Student: The target is UPF0473 protein CD630_12860 from Clostridioides difficile: MEENIINLIDENGVESQFEIILTLEAEGKEYAILMPLDDEEAEEALIFRIDEDEEGEILIPLESDEEYETVVAVYTAIMEEEGLNYDEDESNGLN

The starting antibody Fv is: VH: EVQLVQSGAEVKKPGESLKISCKGSGYTSTILAIGWVRQMPGKGLEWMGIIIISEDLTRYSPSFQGQVTISADKSITTAYLQWSSLKASDTAMYYCARIRFDRDEVTAHWGQGTLVTVSS VL: DIVMTQTPLSSPVTLGQPASISCRSSQSLRDIFGKVHLYWLQQRPGQPPRLLIYEISKRYSGVPDRFSGSGAGTDFTLKISRVEAEDVGVYYCMQNVHLPWTFGGGTKVEIK

Co-folded model of the target and the binder:
Amino acid sequence: MEENIINLIDENGVESQFEIILTLEAEGKEYAILMPLDDEEAEEALIFRIDEDEEGEILIPLESDEEYETVVAVYTAIMEEEGLNYDEDESNGLN
Amino acid sequence: EVQLVQSGAEVKKPGESLKISCKGSGYTSTILAIGWVRQMPGKGLEWMGIIIISEDLTRYSPSFQGQVTISADKSITTAYLQWSSLKASDTAMYYCARIRFDRDEVTAHWGQGTLVTVSS
Amino acid sequence: DIVMTQTPLSSPVTLGQPASISCRSSQSLRDIFGKVHLYWLQQRPGQPPRLLIYEISKRYSGVPDRFSGSGAGTDFTLKISRVEAEDVGVYYCMQNVHLPWTFGGGTKVEIK
């Protein structure tokens, strides 16, 4: 999990580093939760769907608000079941 | 139109079982998660638990763990709240609720409530 | 569990006068996706709750603009600029950033 550091390039060509802090499965699809590494007040995680191409696993943007709702609901339930409310630099949610 | 419709009021005796329902209708998208809320007579709101219907994944408030069973039937978009043995203290109004997030807005729906009366 | 402390318990108000309701959470309501999960609900007598405000200050569809929300950190306020007869009921603050969902104790708004 922690060794999954990736670079993403935004629509302006700006590259940023992210850590995949959690992967989860919902409705037969796999998703990654990404936390920015460049911001000491890392405030906003991103959600991508994990898919595969000929070169291996790829991250693609969510295709619908239904996907977003699904991932958030499952994420919340997982955090409560596992008690993963870490007390580092964040309140509530995966740390 | 789009709404959560709950089953009708129930009058029961202690020791009896009960299963009440919350059905989504008019939705163009899949109903993902339904929460259950209790309101005792003259009291505030208490969250009982939630089911993520697509994942058949339930979570209970610690206060209700082992007291009720939450379940769902995905094929008819219906969530259930169930007691194996009712107590007089279960007399209350029970609501189902859904809060949907999208990236820009929130949609909220509450069922109309199911009054459960448990008395000798 | 996140404790939601709501004051006052009762707010009798003269028609046309403002009402103000406070809510304090025991910890941040901001999730890792950048959303702040602070809601205000209204429950009119004999009715189910309904959503008034989400994300601290955003009015839900169909909610009159006399309702406004504000807040920073863990301190939040719901204001009704001019109370009308139809505003009678109990108001709750709520969070769902962390399970279990928790509610404030409620504030009864009534016309005196």

How does it sit?

Tutor: Structures and binding changes here are computed, with no measurement to confirm them. Binder residues are marked HC or LC, for heavy or light chain, and numbered sequentially along each; unmarked residues are the target's.

The HC loops follow an acidic helix, with arginines pairing with Asp65, Glu69 and Glu81. LC Ile32 and LC Phe33 rest on a hydrophobic patch around Ala45 and Tyr75.

Student: The first candidate swaps HC Thr30, which grazes Glu66, to Asn. Could that weaken the interaction?

Tutor: Yes, it is predicted to, so the start remains our baseline. No reliable pose emerges, and that faint contact hardly explains the loss.

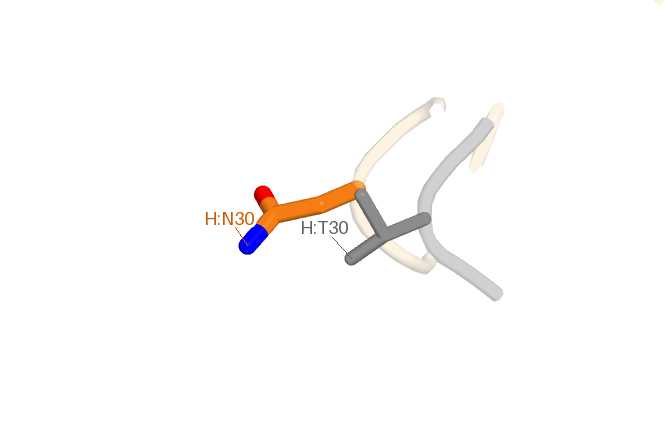
HC Thr30 to Asn, with the old side chain gray and the new orange; target residues, otherwise blue, are too distant to appear. Only one of the repeated predictions is pictured each time, with dashes for its possible hydrogen bonds; some don't hold up in repeat predictions, and the text doesn't count them.

Student: Take HC Phe101 to His with HC Arg103 to Tyr. The phenylalanine brushes Asp65, Tyr68 and Glu69; the arginine pairs with Asp65 and leans on Tyr68. Does this favour binding or disfavour it?

Tutor: Disfavours it, in the prediction, with no dependable pose. Losing a positive charge beside an acidic helix may hurt, but either swap could be responsible.

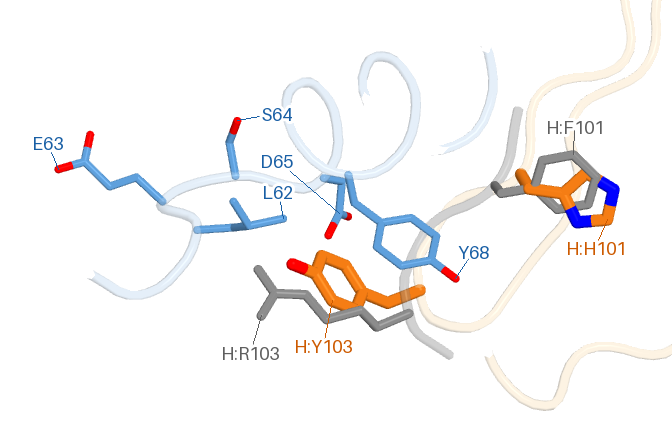
HC Arg103 to Tyr and HC Phe101 to His, with target Leu62, Asp65 and Tyr68.

Student: HC Leu32 lies against Glu69 and Thr70, and HC Asp102 against the similarly charged Asp65. Is HC Leu32 to Lys with HC Asp102 to Ser an upgrade or a downgrade?

Tutor: A predicted downgrade. The binder's placement is uncertain, so contacts cannot say why. Making it more positive is apparently not enough.

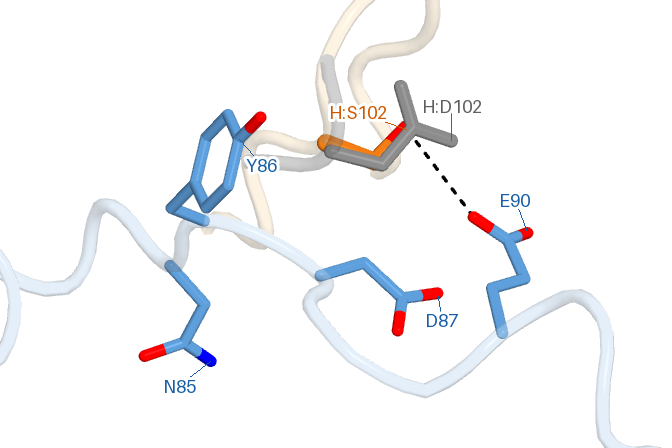
HC Asp102 to Ser, with the old binder overlaid on the new pose near target Asn85, Tyr86, Asp87 and Glu90.

Student: LC His98 hydrogen-bonds to Glu80. Could LC His98 to Thr weaken the interaction?

Tutor: Unlikely; it is expected to strengthen it, and this becomes the baseline. The threonine makes no lasting target contact, so the hydrogen bond seems dispensable, though the gain itself is unexplained.

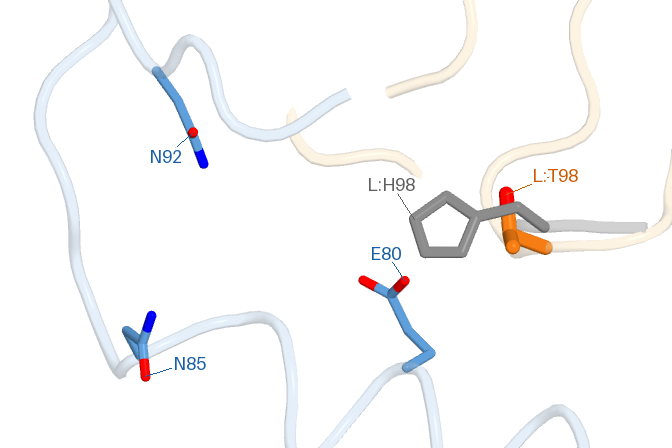
LC His98 to Thr, with target Glu80, Asn85 and Asn92.

Student: HC Ile52 now sits against Ala73 and Val74, while HC Ile99 has no regular partner. Does swapping both to Leu favour binding or disfavour it?

Tutor: Neither, the prediction suggests, so the baseline stays. HC Leu52 keeps both contacts and HC Leu99 skims Glu69. The pose shifts, adding packing elsewhere but losing the HC Arg98 salt bridge to Glu69 and the HC Arg59 contacts with Ala77. These changes may cancel.

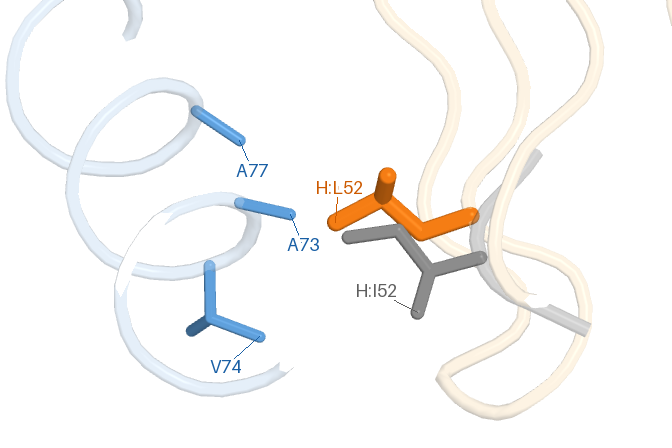
HC Ile52 to Leu, with target Ala73, Val74 and Ala77.

Student: What about HC Ile52 to Phe, at that same spot, with LC Phe33 to Trp? The LC ring nestles among Ile33, Ala45, Ile47, Val72 and Tyr75. Upgrade or downgrade?

Tutor: A large predicted downgrade, without a trustworthy pose. Bigger rings may overfill closely fitting sites, though the blame cannot be divided between them.

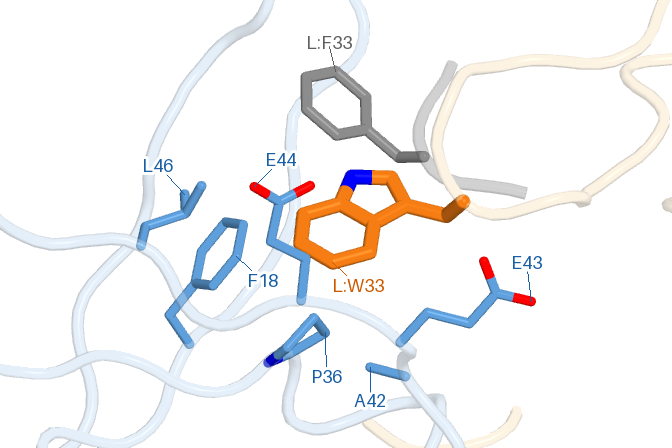
LC Phe33 to Trp, with the old binder overlaid on the new pose near target Phe18, Pro36 and Leu46.

Student: HC Glu55 touches Ala26 and hydrogen-bonds to the Glu27 backbone, near that residue's negative charge. LC Leu99 rests on Thr76 and Glu80. Could HC Glu55 to Arg with LC Leu99 to Tyr weaken the interaction?

Tutor: Yes, the predicted weakening is severe, and no convincing pose results. Charge reversal looks attractive, but it might cost the backbone bond, or the tyrosine might crowd the helix.

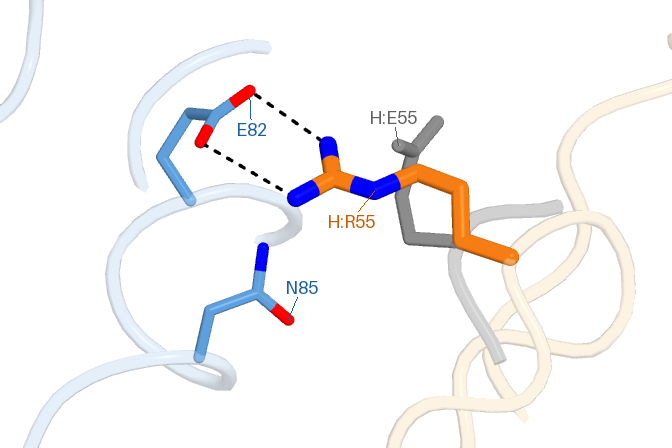
HC Glu55 to Arg, with the old binder overlaid on the new pose near target Glu82 and Asn85.

Student: HC Asp102 still presses against Asp65, and LC Asn96 has no stable target contact. Does HC Asp102 to Gly with LC Asn96 to Asp favour binding or disfavour it?

Tutor: Favours it, as modelled, and both swaps join the baseline. The glycine lightly touches Tyr68 and Glu69, and the new aspartate just reaches Thr76. Relief of repulsion is a tempting explanation, but HC Asp104 now approaches Asp65, and HC Arg103 loses its salt bridge there. This candidate alone credits neither swap.

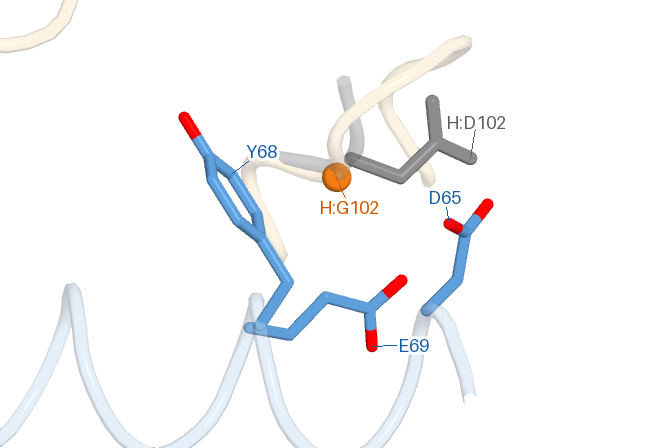
HC Asp102 to Gly, with target Asp65, Tyr68 and Glu69.

Student: LC Gly34 only grazes Glu44. Is LC Gly34 to Lys an upgrade or a downgrade?

Tutor: Neither; a predicted sideways move, and it is not kept. The lysine hydrogen-bonds to the Glu40 backbone and lies along Glu41, Glu43 and Glu44, while LC Phe33 loses touch with target Ile33. Contacts with an acidic loop may earn little if water already solvates it well.

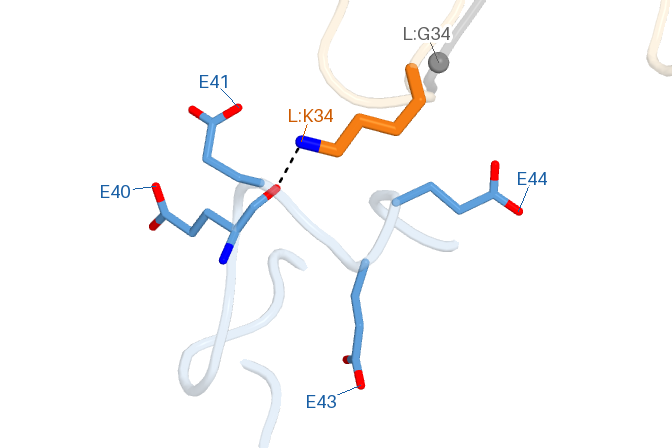
LC Gly34 to Lys, with target Glu40, Glu41, Glu43 and Glu44.

Student: HC Ile31 has no consistent target contact. Could HC Ile31 to Val weaken the interaction?

Tutor: Unlikely; computed binding stays similar, and the baseline holds. Valine finds no steady partner either, so trimming one carbon probably matters little.

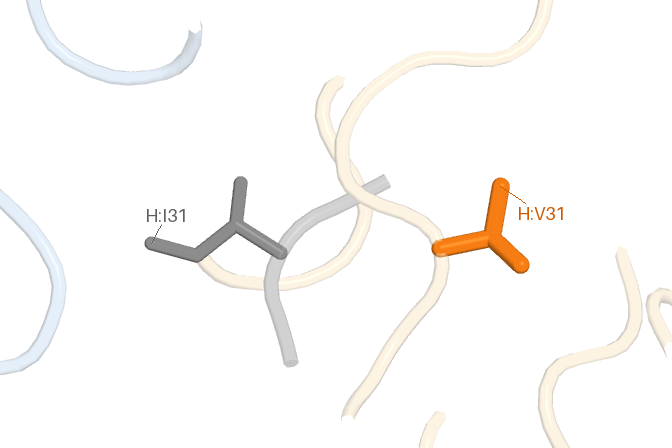
HC Ile31 to Val, with the old binder overlaid on the new pose and no target residue near enough to draw.

Student: LC Ile32 lies against Ala45 and Tyr75, and its backbone hydrogen-bonds to that of Ala45. Does LC Ile32 to Asn favour binding or disfavour it?

Tutor: Strongly disfavours it, by prediction. The backbone bond survives and the asparagine adds a hydrogen bond to Tyr75, but the packing is gone. A polar amide seems a poor substitute for hydrophobic bulk on this patch.

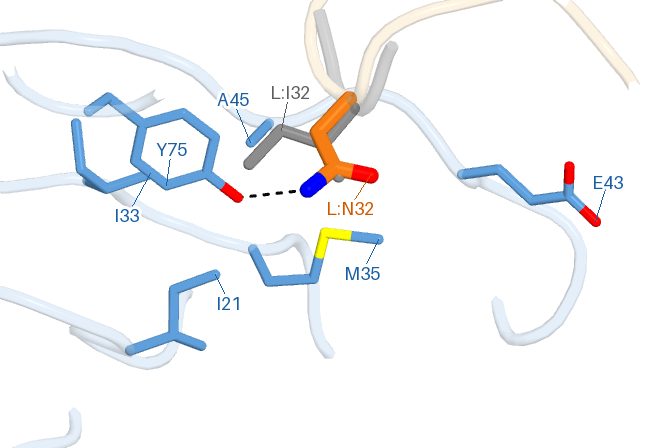
LC Ile32 to Asn, with target Ile21, Ile33, Met35, Ala45 and Tyr75.

Student: HC Gly102 skims Tyr68 and Glu69. Is HC Gly102 to Asp, restoring the original residue, an upgrade or a downgrade?

Tutor: Neither; predicted binding is about level, so glycine stays. The aspartate touches Asp65 and sits near the charges of both Asp65 and Glu69, at little apparent cost. That suggests the earlier paired gain owes more to LC Asp96.

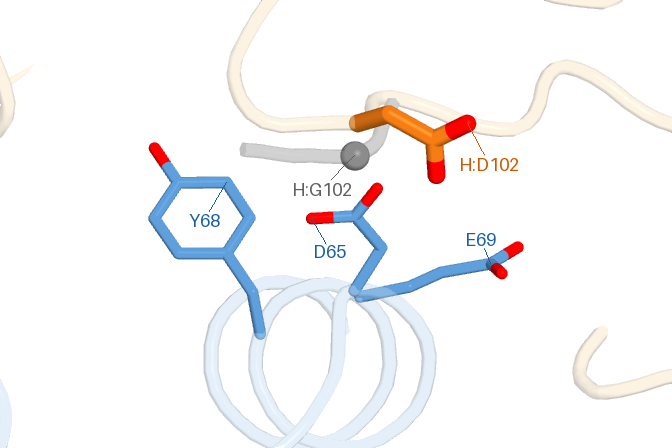
HC Gly102 to Asp, with target Asp65, Tyr68 and Glu69.

Student: LC Leu99 leans on Thr76 and Glu80. Could LC Leu99 to Asn weaken the interaction?

Tutor: Yes, weaker binding is expected. The asparagine still touches Glu80 and hydrogen-bonds to it, but lets go of Thr76. Again, nonpolar packing seems worth more than an added hydrogen bond.

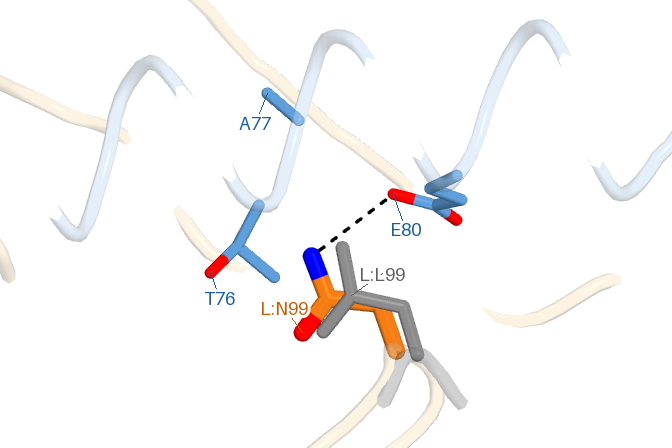
LC Leu99 to Asn, with target Thr76, Ala77 and Glu80.

Student: Back at HC Ile31, which lacks a steady partner, does a swap to Asp favour binding or disfavour it?

Tutor: Neither, it seems from the prediction, so isoleucine remains. The aspartate lands near the negative Glu27, while HC Arg103 regains its Asp65 salt bridge and hydrogen bonds form to the Ser64 and Glu66 backbones. These may offset the repulsion.

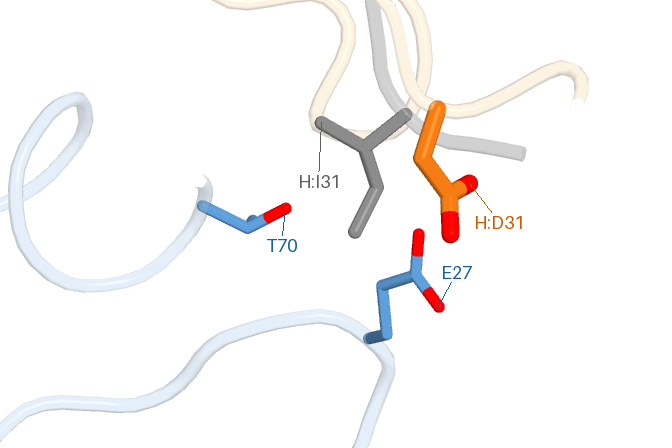
HC Ile31 to Asp, with target Glu27 and Thr70.

Student: HC Phe101 makes only glancing contact with Tyr68 and Glu69. Is HC Phe101 to Asn an upgrade or a downgrade?

Tutor: A predicted upgrade, and the new baseline. The asparagine brushes the same residues plus Val72, which hardly explains the gain. Perhaps a small polar group suits this charged surface better than a loosely packed ring.

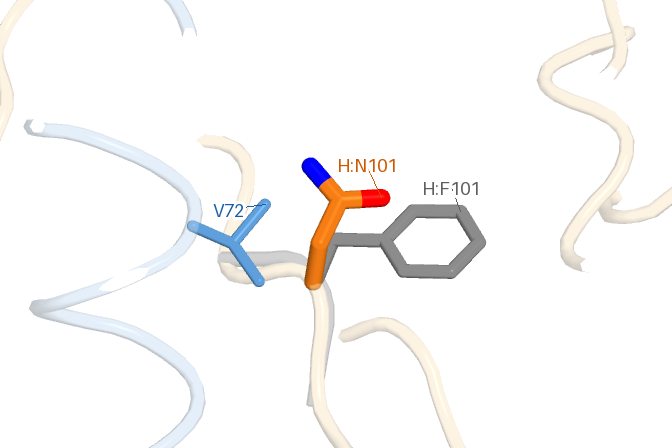
HC Phe101 to Asn, with target Val72.

Student: Which design comes out best overall?

Tutor: The one carrying HC Phe101 to Asn, HC Asp102 to Gly, LC Asn96 to Asp and LC His98 to Thr. It is predicted to bind far better than the start, with moderate confidence in the modelled interface. Its sequence is: VH: EVQLVQSGAEVKKPGESLKISCKGSGYTSTILAIGWVRQMPGKGLEWMGIIIISEDLTRYSPSFQGQVTISADKSITTAYLQWSSLKASDTAMYYCARIRNGRDEVTAHWGQGTLVTVSS VL: DIVMTQTPLSSPVTLGQPASISCRSSQSLRDIFGKVHLYWLQQRPGQPPRLLIYEISKRYSGVPDRFSGSGAGTDFTLKISRVEAEDVGVYYCMQDVTLPWTFGGGTKVEIK

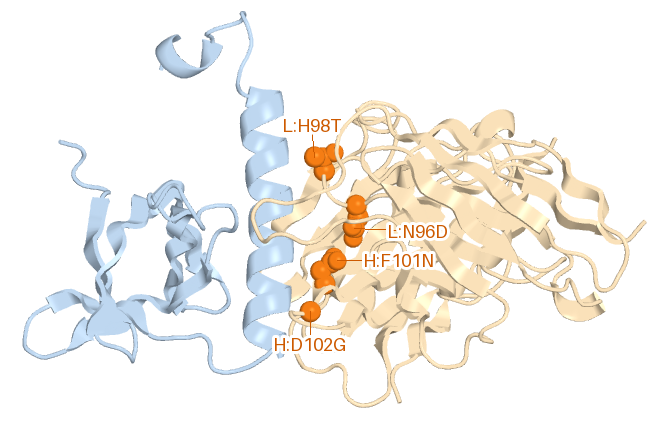
The whole final complex, with the target pale blue, the binder pale orange and side chains that differ from the start as orange spheres.

Student: So what does this target want from a binder?

Tutor: The predictions favour hydrophobic side chains that fit closely: LC Ile32 on Ala45 and Tyr75, LC Phe33 among Ile33, Ala45, Ile47 and Val72, and LC Leu99 along Thr76, Ala77 and Glu80. An aliphatic residue at HC position 52 covers Ala73 and Val74, with HC Leu57 on Ala77. Around these, HC Arg100 pairs with Glu69, HC Arg59 pairs with Glu80 and Glu81, and HC Glu55 holds the Glu27 backbone. Small polar residues are favoured at the lightly engaged HC position 101 and LC position 98, and probably aspartate at LC position 96.

They argue against trading the packing of LC Ile32 or LC Leu99 for hydrogen bonds. Larger aromatics at the packed sites also look risky, although that evidence comes from paired swaps. And acidic as the target is, no candidate that adds a lysine or arginine improves predicted binding.